Biochemist: The target is a Rieske domain-containing protein from Anguilla anguilla.

Target sequence: MSAEDKAEAPSSASPPPSSYFIGKKDEIIEAGRVTKLVNNREVLVLHHDGVFHAMDMRCYHSGGILFYGDIEEFNGRLCIVCPWHKYKITLAEGEGLYQSVDPKEKPPKPRWRSKGVKQRIHRAIEVDDDIFVEFNDTPGPIESDVYQTESFRARARAKLEKPPVNTTKK

Starting binder sequence: GSPAYYERLERAYERLNARLEAARGDVAEQRRIVDEFIERTDFDEVLEDVPPAERAAAQRRVIYSQAEHEYDIDFDQ

The predicted pose of the binder on its target:
């Protein structure tokens, strides 16, 4: 009663059809992070504590370069901190965290709040020794989307006279 | 904290918010208003859990972040 299975010769796992190659796992781990323009979308891929994260490279607030952002924890949530205005974006959800004071509270302590999802988070996928990105296609708009146009990139290039380079952030 | 401090803080926020609303659309004026509020407001009891050396920076971050969110503005700092 055994089914006749055709022998398949799998050589390695395959990435999802809609994903894009980013780089070698060990190279990204050693560098800490990488940025790449793939399929007309500028993404940041970073490694932190054994986990790969992927997101839109330009901060939702004003297009700051998240590649240069520090990784810090706020209110128990791991964030990347935009170097321009110190906006805190959760790595897992893309939520903008901020503090506020309600002067009617006693005592009136700062409380952590979320603006909701503001940064598009993508899925980093490990296939053998390779890292791919599968884009998050959640219907928009998500605010970081506004920096993913050719028009924005052209303006950004005109202001910076040199392209960004991949660097180690450790 | 004392009841008098809490009442003064609430009144200071009411004035801040009224001034920010009156200046809606003028980000530079709103920044000036926020900077003035930061200079004139004793925030130590709000930040009593923050080490004293860090309080000035924390106060600025909280007030800027709160105003920027509430009025959907960018102070470019």
């Amino acid at each position: 009663m055994s089914a006749e299975d055709k022998a398949e010769a799998p050589s390695s796992a395959s990435p999802p059809p809609s994903s894009y190659f980013i780089g070698k796992k060990d190279e990204i781990i050693e560098a800490g992070r990488v940025t790449k323009l793939v399929n007309n979308r500028e993404v940041l891929v970073l490694h932190h504590d054994g986990v790969f994260h992927a997101m839109d490279m330009r901060c939702y607030h004003s297009g700051g370069i998240l590649f240069y952002g520090d990784i810090e924890e706020f209110n128990g949530r791991l964030c990347i901190v935009c170097p321009w205005h110190k906006y805190k974006i959760t790595l897992a959800e893309g939520e903008g965290l901020y503090q506020s004071v309600d002067p009617k509270e006693k005592p009136p302590k700062p409380r952590w709040r979320s603006k909701g999802v503001k940064q598009r988070i993508h899925r980093a996928i490990e296939v053998d020794d390779d890292i791919f990105v599968e884009f998050n296609d959640t219907p928009g708009p998500i605010e970081s989307d506004v920096y993913q146009t050719e028009s924005f990139r052209a303006r950004a290039r005109a202001k910076l006279e040199k392209p960004p380079v991949n660097t180690t952030k450790k | 904290g004392s009841p008098a401090y809490y009442e003064r803080l609430e009144r200071a926020y009411e004035r801040l918010n009224a001034r920010l609303e009156a200046a809606r659309g003028d980000v530079a004026e709103q920044r000036r208003i926020v900077d003035e509020f930061i200079e004139r407001t004793d925030f130590d009891e709000v930040l009593e859990d923050v080490p004293p050396a860090e309080r000035a920076a924390a106060q600025r971050r909280v007030i800027y972040s709160q105003a920027e969110h509430e009025y959907d503005i960018d102070f470019d700092q």

Structural biologist: Every structure and outcome here is computed by a structural model, so these effects are plausible but unverified by measurement.

Biochemist: Is the D74→N variant predicted to bind more strongly or more weakly than the starting design?

Structural biologist: More strongly, and it becomes the template. The binder's loop residue D74 lies against the target's H61 and hydrogen-bonds to S62 and H85, whereas asparagine only grazes them. Elsewhere, binder E48 gains a salt bridge to target K109, while F43, V62 and Q66 lose some packing. The new bridge or the removal of a charge may help, but the contacts give no clear explanation.

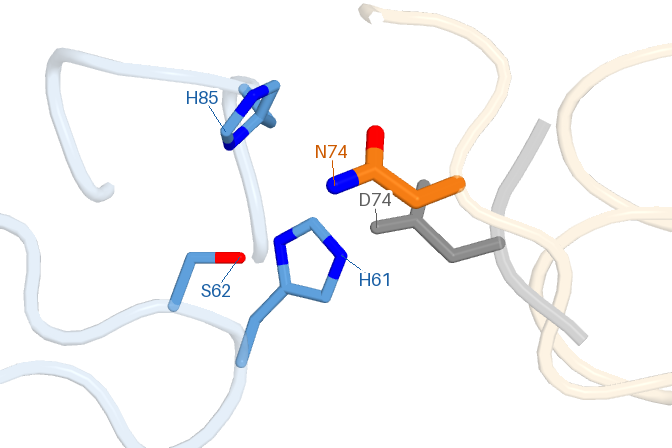
D74→N beside target H61, S62 and H85, with the old side chain gray, the new one orange and target residues blue. These views use one predicted model apiece and draw its polar contacts as dashes; the text follows the consensus of the predictions, so the two can differ.

Biochemist: How would you categorise the predicted effect of Y6→F + V46→E + E70→K + D72→E?

Structural biologist: Strongly affinity-reducing, with no reliable pose. In the template, Y6 in helix 1 rests on target P108, and loop residue V46 on V101, P108 and P110. In helix 3, E70 hydrogen-bonds to target Y98 and D72 brushes K115. Putting a charge against that nonpolar patch or reversing the charge at 70 could be costly, but neither is isolated.

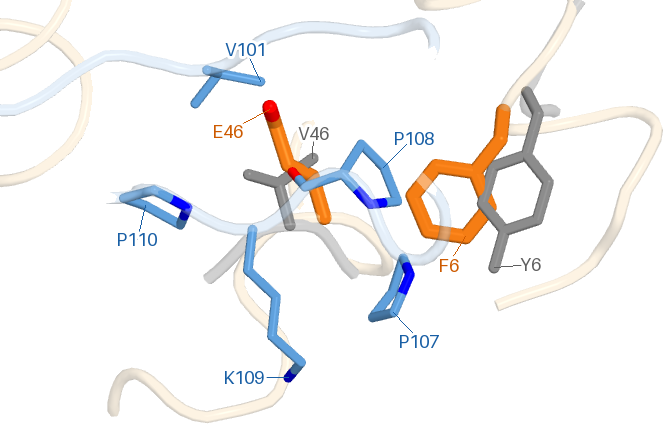
V46→E and Y6→F, laid onto the template's pose, near target V101 and P107 to P110.

Biochemist: Should V46→H be considered a gain-of-binding variant?

Structural biologist: No, it is predicted to lose binding. Histidine keeps none of valine's steady contacts with target V101, P108 and P110. Binder V62 picks up P110, but the E48 bridge to K109 goes. A polar ring probably suits this patch less well than a small hydrophobic side chain.

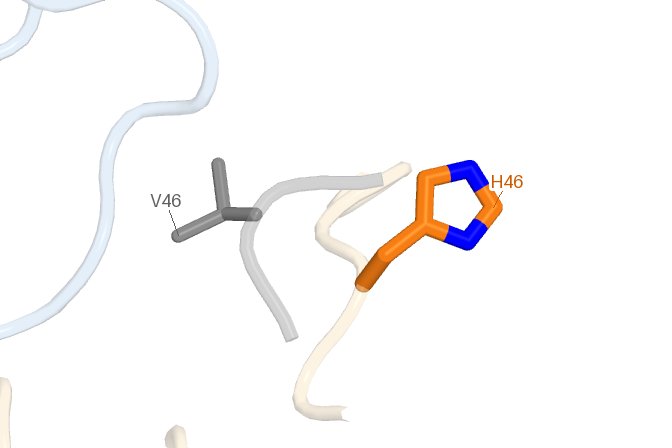
V46→H, with the old binder laid onto the new pose and no target residue near enough to draw.

Biochemist: What is the net effect of E48→K?

Structural biologist: A predicted net loss in binding. Glutamate in this binder loop pairs with target K109, while lysine finds no lasting partner, and the neighbouring D49 loses its own bridge to K109. Like charges probably repel here.

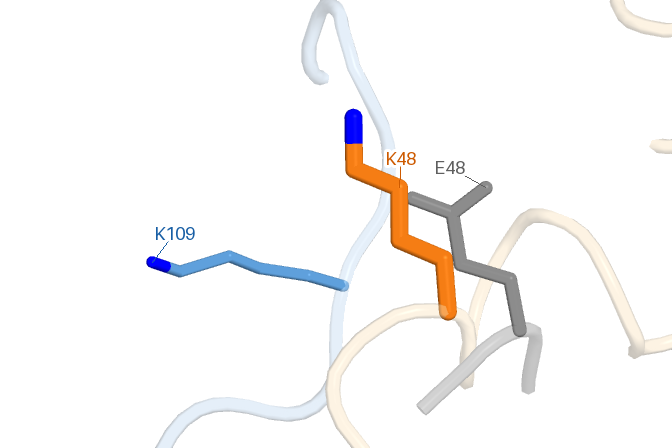
E48→K beside target K109.

Biochemist: If E10→K were the only difference from the template, would binding remain the same?

Structural biologist: Yes, it is expected to stay about the same, so the template is kept. E10 in helix 1 lies against target P103 and K104, while lysine just skims P103. Since even a charge reversal is tolerated, this contact seems to contribute little.

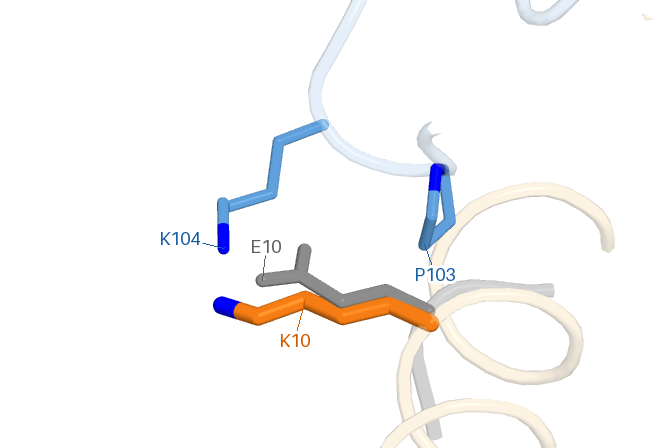
E10→K near target P103 and K104.

Biochemist: Is E10→Q + L47→P + N74→S + D76→N a stronger or a weaker binder than the template?

Structural biologist: Far weaker in the prediction, and the model cannot place it with confidence. The mutations affect E10 at target P103 and K104, L47 on P110, N74 near H61, S62 and H85, and D76, which hydrogen-bonds to H85. Proline could distort the loop carrying 47, and asparagine could weaken the bond to H85, but the blame cannot be assigned.

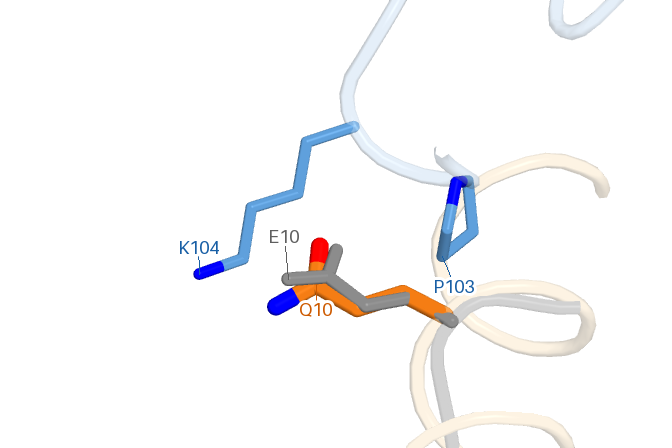
E10→Q, laid onto the template's pose, near target P103 and K104.

Biochemist: Which category does V46→W fall into?

Structural biologist: Affinity-reducing, by the model's estimate. Tryptophan keeps valine's contacts with target V101, P108 and P110, reaches K109 and hydrogen-bonds to the P108 backbone. Yet the E48 bridge to K109 disappears, as it does with histidine. Larger rings may displace the binder loop, costing more than any added contact repays.

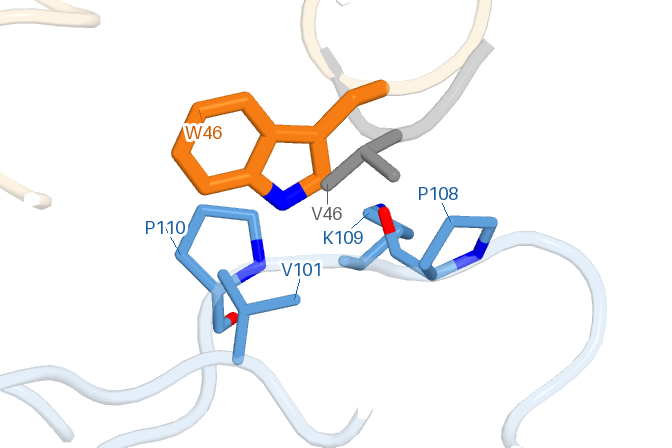
V46→W among target V101, P108, K109 and P110.

Biochemist: Does E70→L count as a gain of binding?

Structural biologist: No, the model predicts a loss. From helix 3, glutamate both leans on target Y98 and hydrogen-bonds to it. Leucine cannot make that bond and holds no steady contact, so the site appears to favor a polar partner.

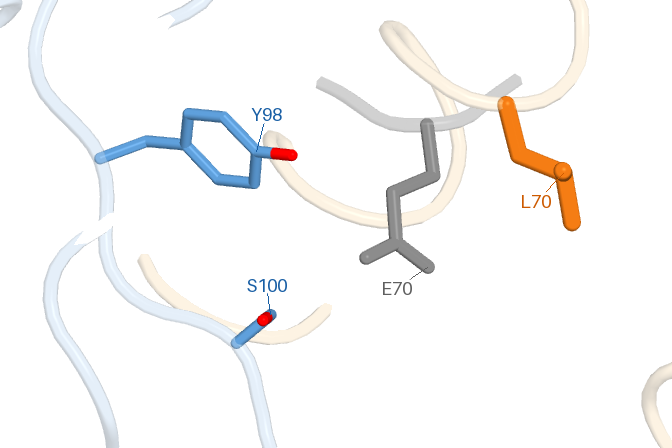
E70→L near target Y98 and S100.

Biochemist: What is the net result of Y13→F + R31→I + F43→K + H69→E?

Structural biologist: A large predicted loss in binding, with no dependable pose. In the template, Y13 in helix 1 covers target V101 and P103, R31 in helix 2 makes no stable target contact, and loop residue F43 grazes V101. H69 in helix 3 sits against Y87, Y98 and K115. Replacing the rings at 43 and 69 with charged groups might upset the fold or the interface, though the mutations cannot be separated.

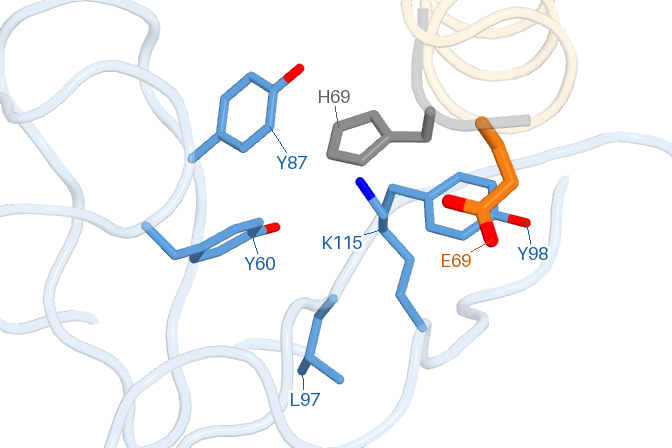
H69→E, laid onto the template's pose, near target Y60, Y87, L97, Y98 and K115.

Biochemist: With D76→Y alone, would binding stay the same?

Structural biologist: No, it is expected to decrease. Tyrosine in this loop near the binder's C-terminus still touches target H85 but loses aspartate's hydrogen bond. Distant contacts shift too: E14 gains a bridge to target K104 and V62 reaches P110, while L9, E10 and V46 lose some packing. The short hydrogen-bond acceptor probably positions the binder better.

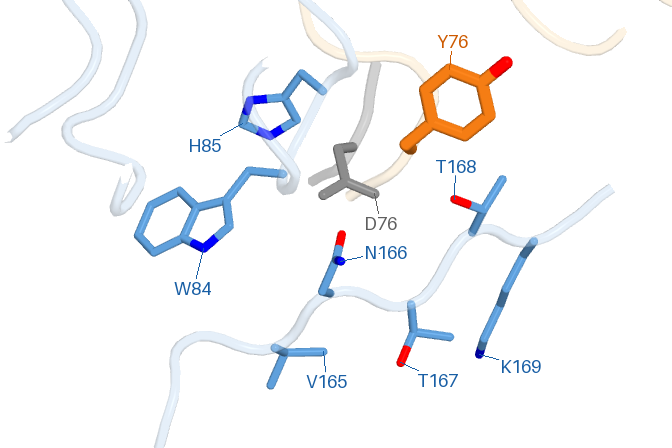
D76→Y near target W84, H85 and V165 to K169.

Biochemist: Which describes E10→L + Y13→F + N17→D + Y71→H, a stronger binder or a weaker one?

Structural biologist: A stronger one in the model, and all four mutations enter the template. In helix 1, L10 keeps the contacts with target P103 and K104, and F13 those with V101 and P103. Position 17 in helix 1 and position 71 in helix 3 have no persistent target contact before or after. Binder V62 now rests on S100 and P110, and E70 adds a hydrogen bond to S100. A less polar helix face may suit the valine and proline opposite, but no single mutation can take the credit.

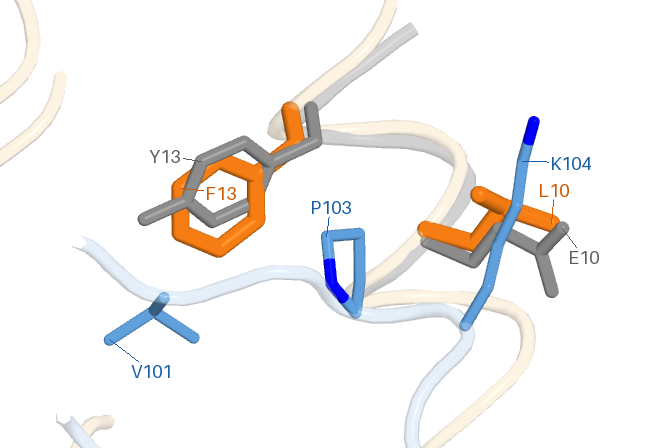
E10→L and Y13→F against target V101, P103 and K104.

Biochemist: How would you classify L10→R?

Structural biologist: Roughly affinity-neutral, as predicted, so leucine stays. Arginine keeps target P103 and lets go of K104. As with E10→K, the position accepts a long charged side chain, which suggests that leucine alone does not explain the preceding gain.

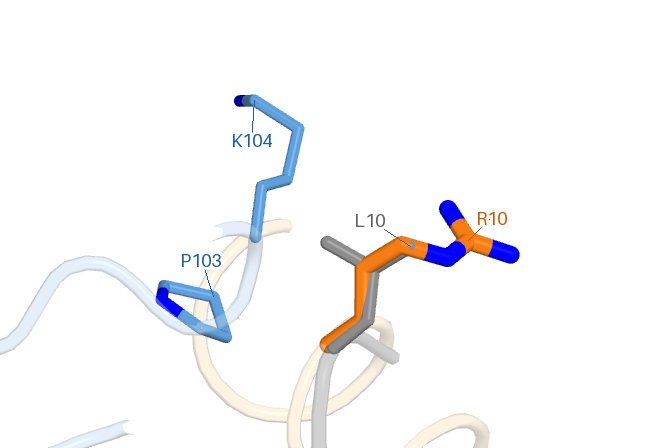
L10→R near target P103 and K104.

Biochemist: Is V62→W a gain-of-binding variant?

Structural biologist: No, it is predicted to lose a great deal of binding. Valine in helix 3 fits against target S100 and P110, whereas tryptophan contacts V101 instead. Binder V46 also loses V101, and L47 loses P110. The large ring probably crowds a tight junction and pushes the neighbouring loop away.

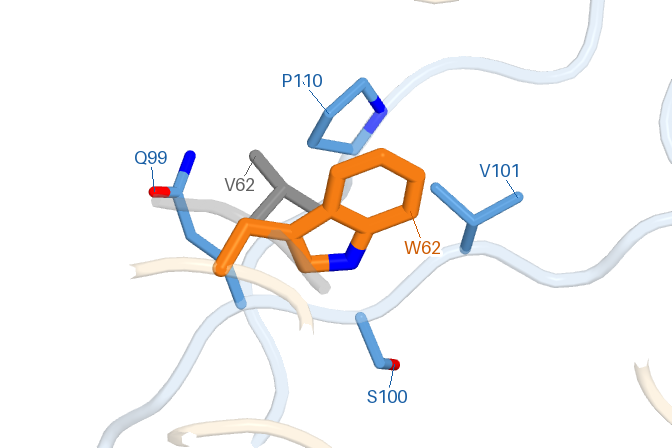
V62→W among target Q99, S100, V101 and P110.

Biochemist: What is the net effect of Y6→K + L9→H + E68→L + N74→Q?

Structural biologist: A large net loss in predicted binding. In helix 1, position 6 comes off target P108, and position 9 off P103 and P108. In helix 3, L68 touches Y87 but gives up glutamate's salt bridge to K170, and H69 loses a hydrogen bond to K115. Q74 does gain packing and a hydrogen bond with H61. Uncovering the prolines is a plausible cause, though it is not tested separately.

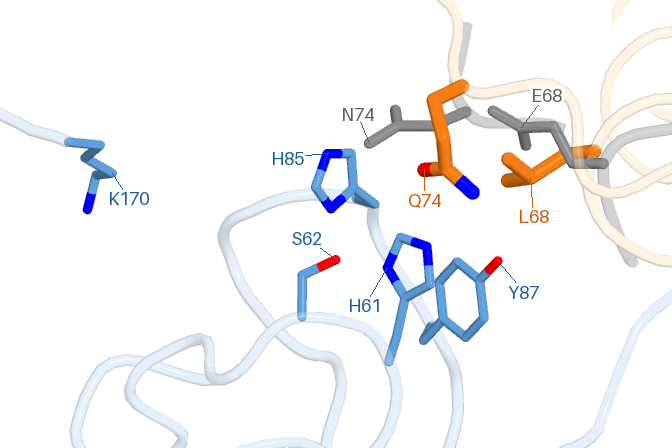
N74→Q and E68→L near target H61, S62, H85, Y87 and K170.

Biochemist: Would binding be unchanged with L9→M + F43→W + L47→M + V62→D?

Structural biologist: No, it is expected to fall sharply, and the pose becomes uncertain. In the template, L9 covers target P103 and P108, F43 brushes V101, L47 rests on P110, and V62 on S100 and P110. Burying aspartate at 62 is a natural suspect, since the other mutations remain hydrophobic, but any of them could contribute.

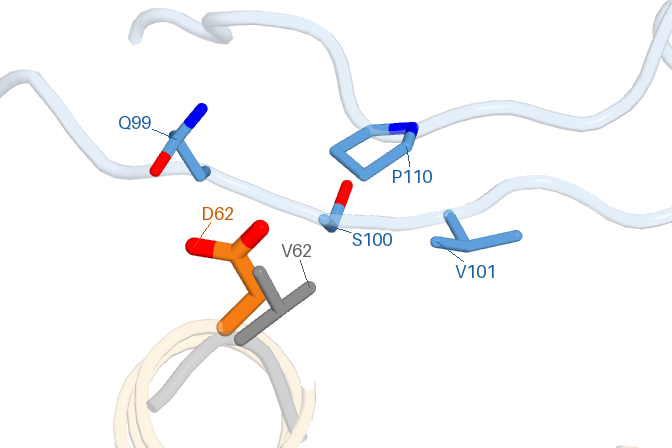
V62→D, laid onto the template's pose, near target Q99, S100, V101 and P110.

Biochemist: Is E70→W stronger or weaker than the template?

Structural biologist: Weaker, according to the model. Tryptophan keeps the packing and hydrogen bond with target Y98 and spreads onto S100 and D102, while binder V62 gains Q99. However, glutamate's hydrogen bond to S100 is lost. Taken with E70→L, this suggests that a carboxylate suits these hydroxyl-bearing residues better than hydrophobic bulk does.

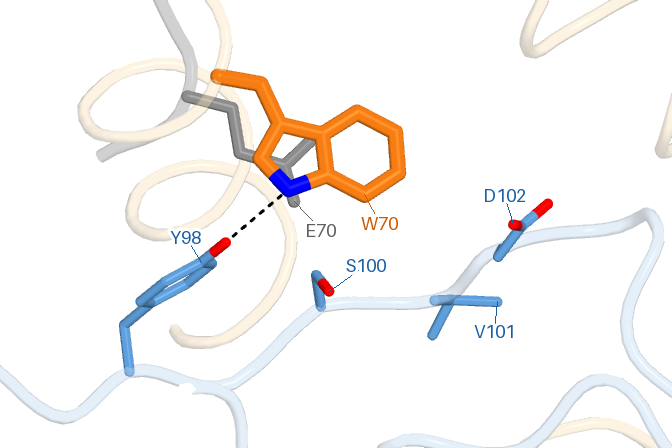
E70→W near target Y98, S100, V101 and D102.

Biochemist: Which design is best overall?

Structural biologist: The one carrying E10→L + Y13→F + N17→D + Y71→H + D74→N. It is predicted to bind far better than the starting design, with a confidently modelled interface.

Final binder sequence: GSPAYYERLLRAFERLDARLEAARGDVAEQRRIVDEFIERTDFDEVLEDVPPAERAAAQRRVIYSQAEHEHDINFDQ

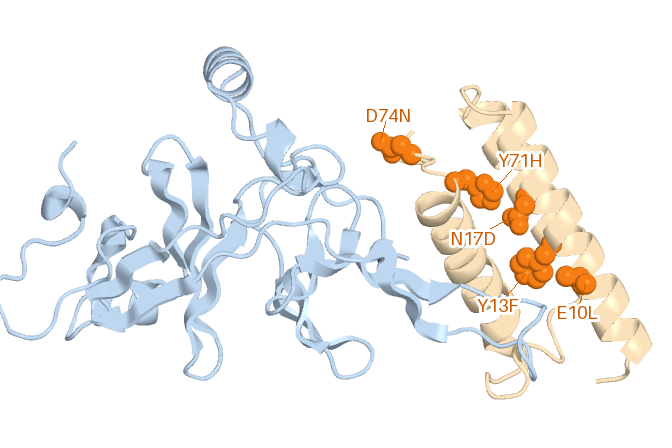
The whole final complex, with the target pale blue, the binder pale orange and side chains that differ from the start as orange spheres.

Biochemist: What does this target want from a binder?

Structural biologist: The predictions favor nonpolar cover for the target loop containing V101, P103, P108 and P110. The binder supplies it with Y6, L9 and F13 from helix 1, V46 and L47 from a loop, and V62 from helix 3. Compact valines are preferred at 46 and 62, while position 10 tolerates either leucine or a charged residue.

Alongside that patch, they favor well-placed polar groups. Binder E70 hydrogen-bonds to target Y98 and S100, and D76 to H85, and both fare better than their tested single replacements. Q66 bonds to the V101 backbone, H69 sits against Y87, Y98 and K115, and E68 pairs with K170, although none of these is tested alone. Asparagine is preferred to aspartate at 74. Glutamate is preferred to lysine at 48, though its bridge to K109 is not among the final design's contacts.

The things to avoid are large rings at 46 and 62, a positive charge facing target K109, and hydrophobic or aromatic replacements for the acids at 70 and 76. As tryptophan shows at 46 and 70, touching more of the target need not improve predicted binding.